Variants of a nanobody against cellular retinoic acid-binding protein 1

The target was cellular retinoic acid-binding protein 1: MVEAFVGTWNLKQSDNFDEYMKELGVGFATRKVGNMTKPTTIISVDGDKVTLKTQSSFKSTEMNFKLGEEFDEVTADDRKVKSIVTIEDGKMIHKQKWDDKETTLMREVDGNKLLLTLTIGTITSKRHYEKAE

The starting nanobody, numbered sequentially rather than by an antibody scheme, was: QLQLVESGGGLVQAGGSLRLSCTASGSTEWMGWFRQGPGKEREFVAYIITSSGSTYYADSVKGRFTISRDNAKNTLYLQMNSLKSEDTAVYYCAALAAYSPGGSDVWGKGTRVTVSS

This is the structural model for those sequences.
């Protein structure tokens, strides 16, 4: 159920994010900036429309989507991708496709904790968020 | 294409000060300084977020170096005080151009700083 993801979530810990960004093709200097950034993710729902915002001192993004419907997304690293978001076994699965490449952003909620798992090829990064409120 | 031009490097005595400049030819998301000492890997020094003005420093330079930006001149500065022999390096300006697909960095050619004892 998408309601479990609703809230304001602050990044607390990040594992292997440099390797994930490197596989995306993000340059060395920008990866250093990215590794120092602790974003906030804000998820809200209005009917069947989901809004997911990621905000930081560096960059902010916003997605508006319906579950199961493909949409165009411009990522924080300025990739133009085709995205689809589904909920499978209680997990929010966000797939991005561009230039014959694919990455998966999986979100899971357990109480006041949200785990973001980023996967590209054999690279996995885990980013641990906590509910702000 | 975004271009970055550094200046201000030179020879300075330990304990002295130097100011580096970097002029950008276009809009940036962030700008910063990296340095590479003899036989060492390129390392982070400081950056500034163009929109918010937020600054970040490597621990090795905190309290001694100040990064700032003149928006009207599209120019980044690094004020380096209390210089040490360890600060000897080629200093590179780096930036991310506004709307830069793939997150590719842009780099200057570098300016040499030599701190003599």
């Amino acid at each position: 159920m998408v309601e479990a993801f609703v809230g304001t979530w602050n990044l607390k810990q990040s594992d292997n994010f440099d390797e994930y960004m490197k596989e995306l093709g993000v340059g060395f200097a920008t990866r250093k900036v990215g590794n120092m950034t602790k974003p906030t993710t804000i998820i809200s729902v209005d009917g069947d429309k989901v809004t997911l915002k990621t905000q930081s001192s560096f960059k902010s993004t916003e997605m508006n989507f319906k579950l199961g419907e493909e949409f165009d997304e411009v990522t924080a690293d300025d990739r133009k991708v085709k995205s689809i978001v589904t909920i499978e076994d209680g997990k929010m699965i966000h797939k991005q496709k561009w230039d014959d490449k694919e990455t998966t952003l999986m979100r899971e909620v357990d109480g006041n904790k949200l785990l973001l798992t980023l996967t590209i090829g054999t690279i996995t990064s885990k980013r641990h968020y906590e509910k702000a409120e | 294409q975004l271009q970055l031009v550094e200046s201000g490097g030179g020879l300075v005595q330990a304990g002295g000060s130097l100011r580096l400049s970097c002029t950008a030819s276009g809009s940036t998301e962030w700008m910063g300084w990296f340095r590479q000492g003899p036989g060492k890997e390129r390392e982070f020094v400081a950056y500034i977020i163009t929109s918010s003005g937020s600054t970040y420093y490597a621990d090795s330079v905190k309290g001694r170096f100040t990064i700032s930006r003149d928006n009207a001149k599209n120019t980044l500065y690094l004020q380096m005080n209390s210089l040490k022999s360890e600060d000897t390096a080629v200093y590179y300006c780096a930036a991310l151009a506004a709307y830069s697909p793939g997150g590719s960095d842009v780099w200057g050619k570098g300016t040499r700083v030599t701190v003599s004892s």

All structures were predicted, and every statement about binding was computed from them rather than measured.

The first round changed binder serine 100 to glycine. Ser100 had hydrogen-bonded through its backbone to the target's Asp78. Predicted affinity was essentially unchanged, and the starting design remained the current lead. Gly100 made no lasting contact, and hydrogen bonds from binder Trp30 and Gly102 also disappeared, suggesting that these bonds were dispensable here.

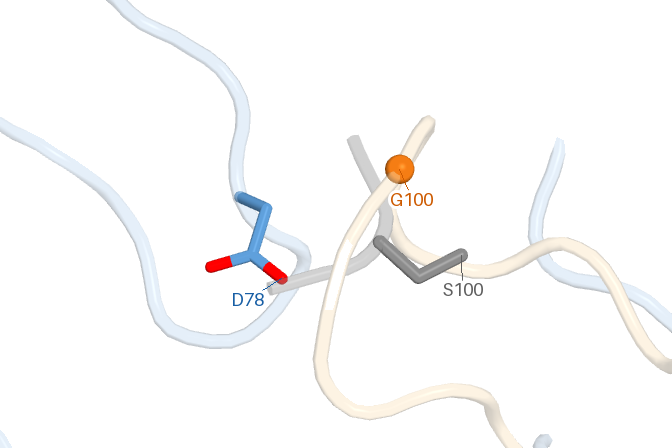
Serine 100 to glycine, with the old side chain in gray, the new residue in orange and the target's Asp78 in blue. Dashes in these pictures mark polar contacts in a single prediction; the text follows the consensus of the predictions, so the two can differ.

The second round changed tryptophan 30 to tyrosine and serine 54 to leucine. Trp30 had rested against target Ala29, Thr30, Val33 and Phe58 and hydrogen-bonded to Thr30, while Ser54 only grazed target Ser57. The variant was a poorer predicted binder. In a shifted pose, Tyr30 met only Phe58, packing against it and bonding to its backbone, and Leu54 found no stable partner. Reduced coverage of the target's helix may explain the result, although neither change was tested alone.

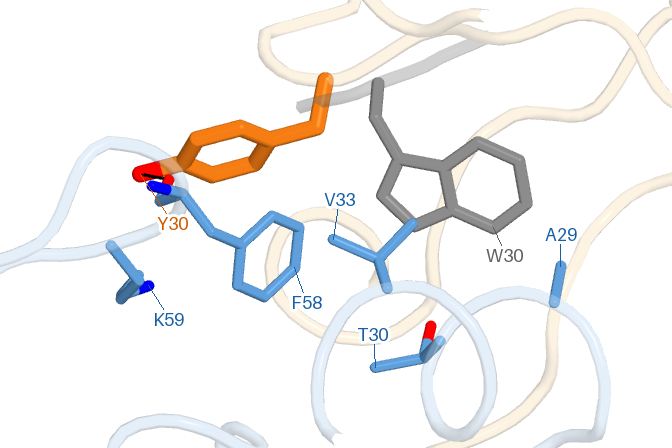
Tryptophan 30 to tyrosine, with target Ala29, Thr30, Val33, Phe58 and Lys59.

Next came serine 104 to lysine, at a position that had only brushed the target's Gly27. Predicted affinity increased, and this variant became the current lead. Lys104 hydrogen-bonded to the backbone of target Gly25, and binder Tyr99 settled against target Asp78, though Trp30 lost its hydrogen bond. The longer lysine probably reached a backbone carbonyl that serine could not.

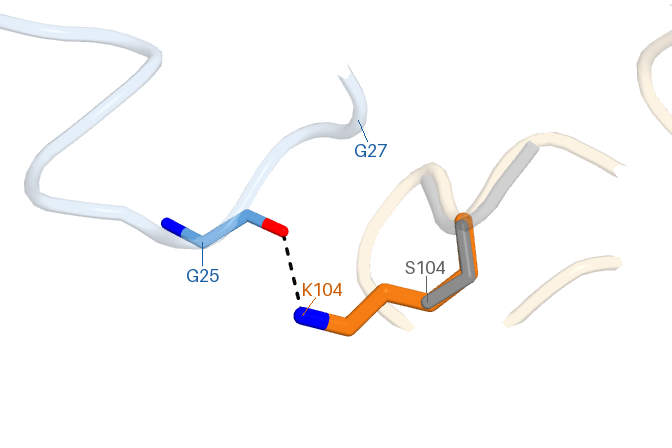
Serine 104 to lysine, with target Gly25 and Gly27.

The fourth round changed tyrosine 47 to aspartate, replacing a ring that lay against target Val33 and Met36. This design was expected to be a much weaker binder. Asp47 scarcely reached either residue, and the contact of binder Tyr99 with Asp78 was lost. A short, charged side chain presumably made a poor cover for this hydrophobic face of the helix.

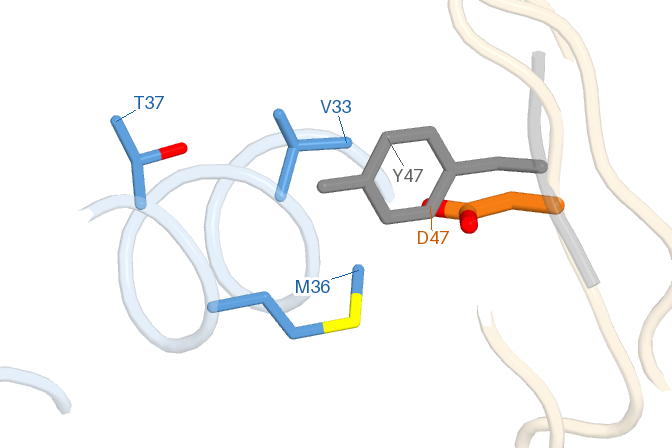
Tyrosine 47 to aspartate, with target Val33, Met36 and Thr37.

Binder Ala98 had only a glancing contact with target Asp78, and the fifth round changed alanine 98 to valine. The variant came out ahead in the prediction and became the current lead, with Lys104 retained. Val98 merely skirted target Lys59 and Asp78, so the contacts did not explain the gain.

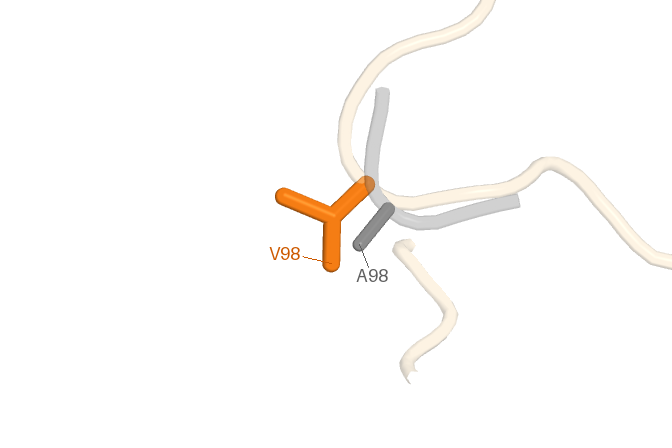
Alanine 98 to valine, with no target residue near enough to be drawn.

The sixth round combined glycine 102 to aspartate with aspartate 105 to leucine. Gly102 had shared a backbone hydrogen bond with target Asp77. Asp105 had packed against target Gly27 and Ala29 and hydrogen-bonded to the backbone of Phe28, Ala29 and Thr30, as well as the Thr30 side chain. Predicted affinity decreased sharply, and the nanobody could not be placed reliably. Asp105 appeared to cap the exposed amide groups at the start of the target's helix, which leucine cannot do, but the change at 102 may also have contributed.

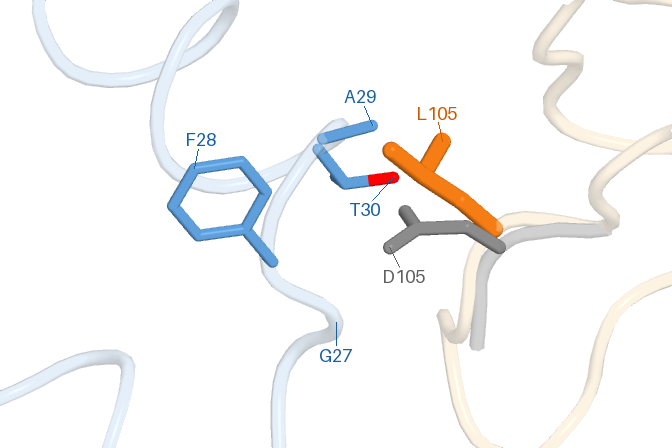
Aspartate 105 to leucine, superimposed on the earlier pose, with target Gly27, Phe28, Ala29 and Thr30.

The seventh round changed only aspartate 105 to tyrosine, at the same site beside the helix. The variant fell far behind in the prediction, again without a trustworthy binding pose. Replacing Asp105 was therefore enough to disrupt the modelled complex, whether through loss of the carboxylate or the bulk of the ring.

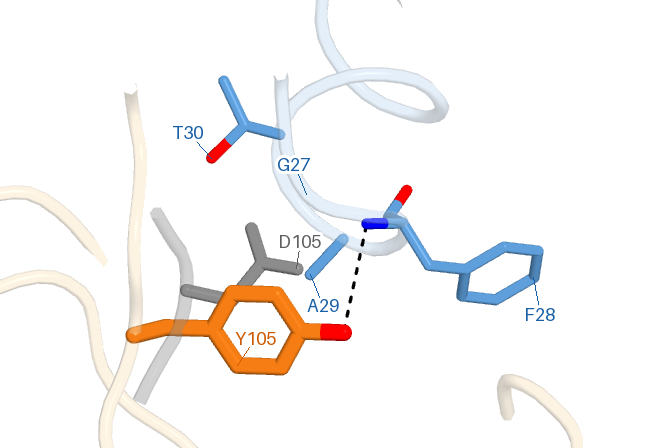
Aspartate 105 to tyrosine, with target Gly27, Phe28, Ala29 and Thr30.

The following round changed aspartate 105 to glycine, leaving no side chain where the carboxylate had met the helix. This was a far poorer predicted binder than the current lead. Gly105 hardly contacted target Gly27 and Thr30, and binder Tyr99 and Lys104 lost their contacts with Asp78 and Gly25. Since glycine adds no bulk, the missing carboxylate was the likeliest common cause at this position.

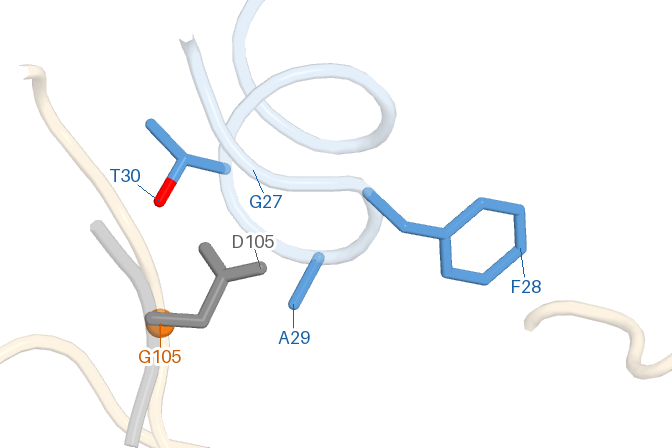
Aspartate 105 to glycine, with target Gly27, Phe28, Ala29 and Thr30.

The ninth round changed tryptophan 30 to phenylalanine and tyrosine 99 to glycine. Trp30 had covered target Ala29, Thr30, Val33 and Phe58, and Tyr99 had leaned on target Asp78. Predicted affinity increased, and both changes joined Val98 and Lys104 in the current lead. Phe30 kept the same packing partners, whereas Gly99 barely reached Asp78. Binder Gly103 gained a backbone hydrogen bond to target Thr30, Ser100 lost its bond to Asp78, and binder Glu29 now lay near that like-charged residue. A wholly nonpolar ring may have suited the patch better than tryptophan or tyrosine, or glycine may have let the binder's loop settle, but the effects could not be separated.

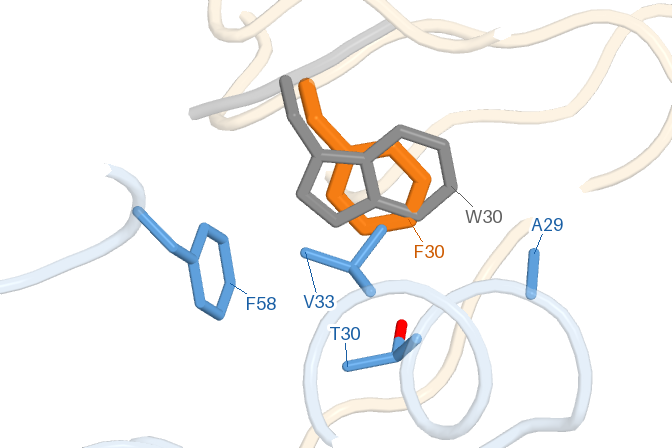
Tryptophan 30 to phenylalanine, with target Ala29, Thr30, Val33 and Phe58.

The tenth round paired glutamate 29 to aspartate with glycine 102 to leucine. Glu29 had formed a salt bridge with target Lys59, close to Asp78, and Gly102 had bonded to the backbone of target Asp77. The pair came out behind in the prediction. Asp29 kept the salt bridge, while Leu102 lay against target Val26, Thr30 and Asp77 and bonded to the Gly27 backbone instead. Binder Gly103 lost its hydrogen bonds, suggesting that leucine had displaced its neighbour.

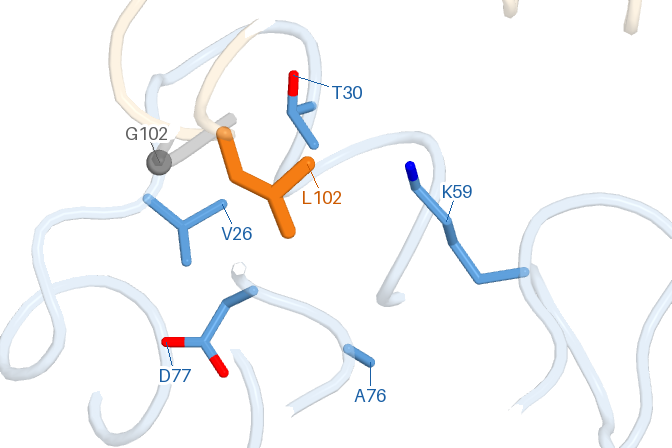
Glycine 102 to leucine, with the earlier binder superimposed on the new pose beside target Val26, Thr30, Lys59, Ala76 and Asp77.

The eleventh round changed tyrosine 56 to methionine and glycine 103 to alanine. Tyr56 had touched target Met36 and hydrogen-bonded to Ser57, while the Gly103 backbone had bonded to target Gly27, Thr30 and Asp77. Predicted affinity held roughly level, and the current lead was kept. Met56 preserved only the Met36 contact. Ala103 retained the bonds to Gly27 and Asp77 and packed against target Val26 and Asp77. A methyl group apparently fitted here, though opposing effects of the two changes could have cancelled.

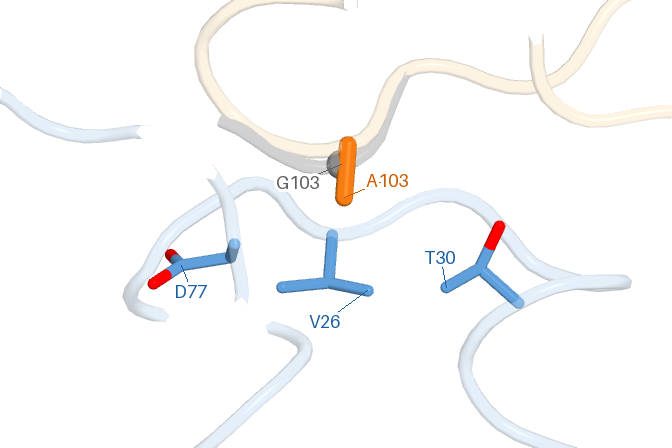
Glycine 103 to alanine, with target Val26, Thr30 and Asp77.

Then came glutamate 29 to arginine with glycine 102 to proline, at the positions that had engaged target Lys59 and Asp77, respectively. The result was expected to be a weaker binder. Arg29 lay against target Phe58 and the like-charged Lys59, and Pro102 touched Asp77 without the backbone bond. Binder Leu96 left Phe58, and Gly103 lost its bonds to Thr30 and Asp77. Charge repulsion and proline's rigid backbone, which lacks an amide hydrogen, were both plausible causes.

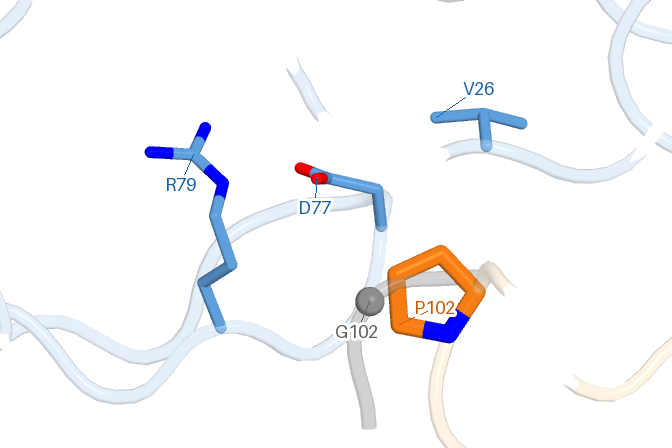
Glycine 102 to proline, with target Val26, Asp77 and Arg79.

The thirteenth round changed glycine 102 to methionine, altering only this backbone partner of target Asp77. Predicted affinity decreased. Met102 spread across target Val26, Thr30, Phe58, Lys59, Ala76 and Asp77 and bonded to the Gly27 backbone, but binder Glu29 lost its salt bridge and Leu96 its contact with Phe58. As with leucine and proline, making room for a side chain here seemed to cost interactions elsewhere.

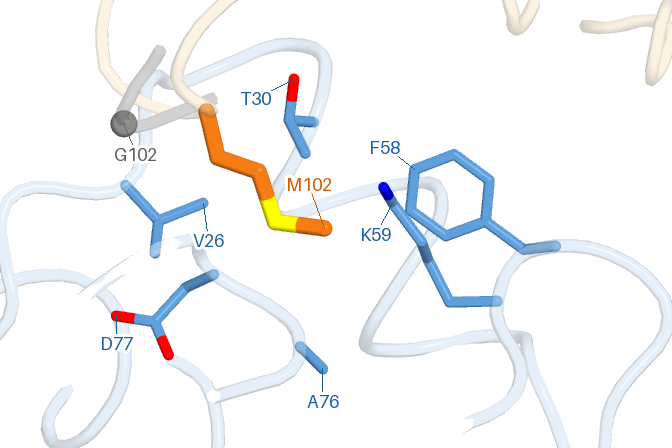
Glycine 102 to methionine, with the earlier binder superimposed on the new pose beside target Val26, Thr30, Phe58, Lys59, Ala76 and Asp77.

The fourteenth round changed aspartate 105 to tryptophan, where the carboxylate had bonded to target Phe28, Ala29 and Thr30. The variant was a much poorer predicted binder, and its placement on the target was uncertain. This was consistent with a need for a small, negatively charged helix cap.

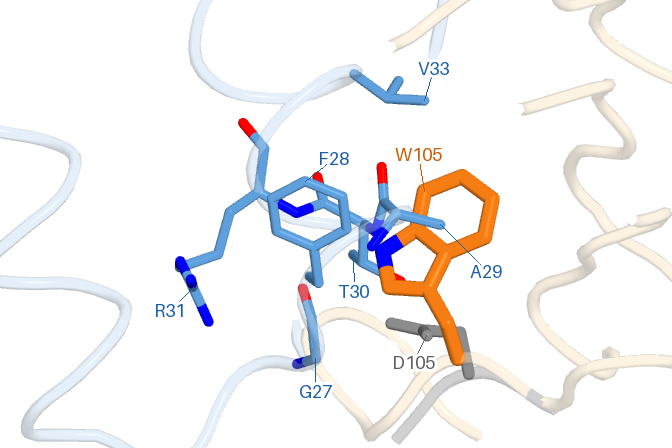
Aspartate 105 to tryptophan, superimposed on the earlier pose, with target Gly27 through Arg31 and Val33.

The fifteenth round changed isoleucine 49 to valine and glycine 103 to valine. Ile49 had rested on target Ser57 and Phe58, and Gly103 had bonded to target Gly27, Thr30 and Asp77. Predicted affinity decreased steeply. Val49 reached only Ser57, Val103 had no persistent contact, and binder Gly102 and Lys104 lost their hydrogen bonds. A branched side chain was probably too large where alanine had fitted, although the lost packing on Phe58 may have added to the effect.

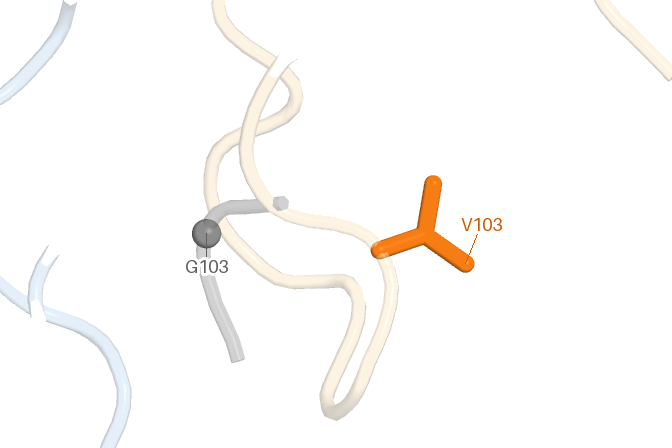
Glycine 103 to valine, with the earlier binder superimposed on the new pose and no target residue near enough to be drawn.

The best design overall was that of the ninth round, which carried Phe30, Val98, Gly99 and Lys104. It had a confidently modelled interface and was expected to be a far stronger binder than the starting nanobody.

Its sequence was: QLQLVESGGGLVQAGGSLRLSCTASGSTEFMGWFRQGPGKEREFVAYIITSSGSTYYADSVKGRFTISRDNAKNTLYLQMNSLKSEDTAVYYCAALAVGSPGGKDVWGKGTRVTVSS

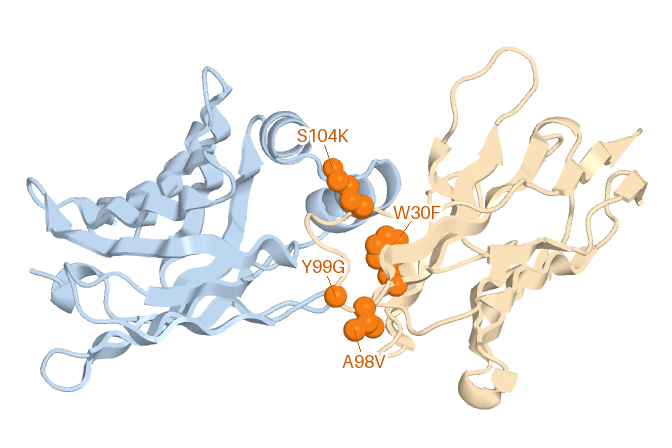
The whole final complex, with the target in pale blue, the binder in pale orange and the side chains that differ from the start as orange spheres.

Taken together, the predictions most clearly favored aspartate at binder position 105, apparently capping the target's helix at Phe28 to Thr30. They also favored aromatic cover for that helix, with binder Tyr47 on Val33 and Met36 and Phe30 bridging to target Phe58. Binder Phe34, Phe44 and Trp107 completed this cover but were never varied, while Ile49 and Leu96 supplied aliphatic packing against Phe58. Lysine was preferred at 104, within reach of the target's Gly25 backbone, and valine at 98 for no evident reason. The favored designs kept glycine at 102, glycine or alanine at 103, and an acidic residue at 29, which faced target Lys59 in the best of them. The predictions argued against replacing Asp105, placing a short, charged side chain at 47, or adding bulk at 102 and probably 103, where a close backbone approach seemed to matter more than extra packing.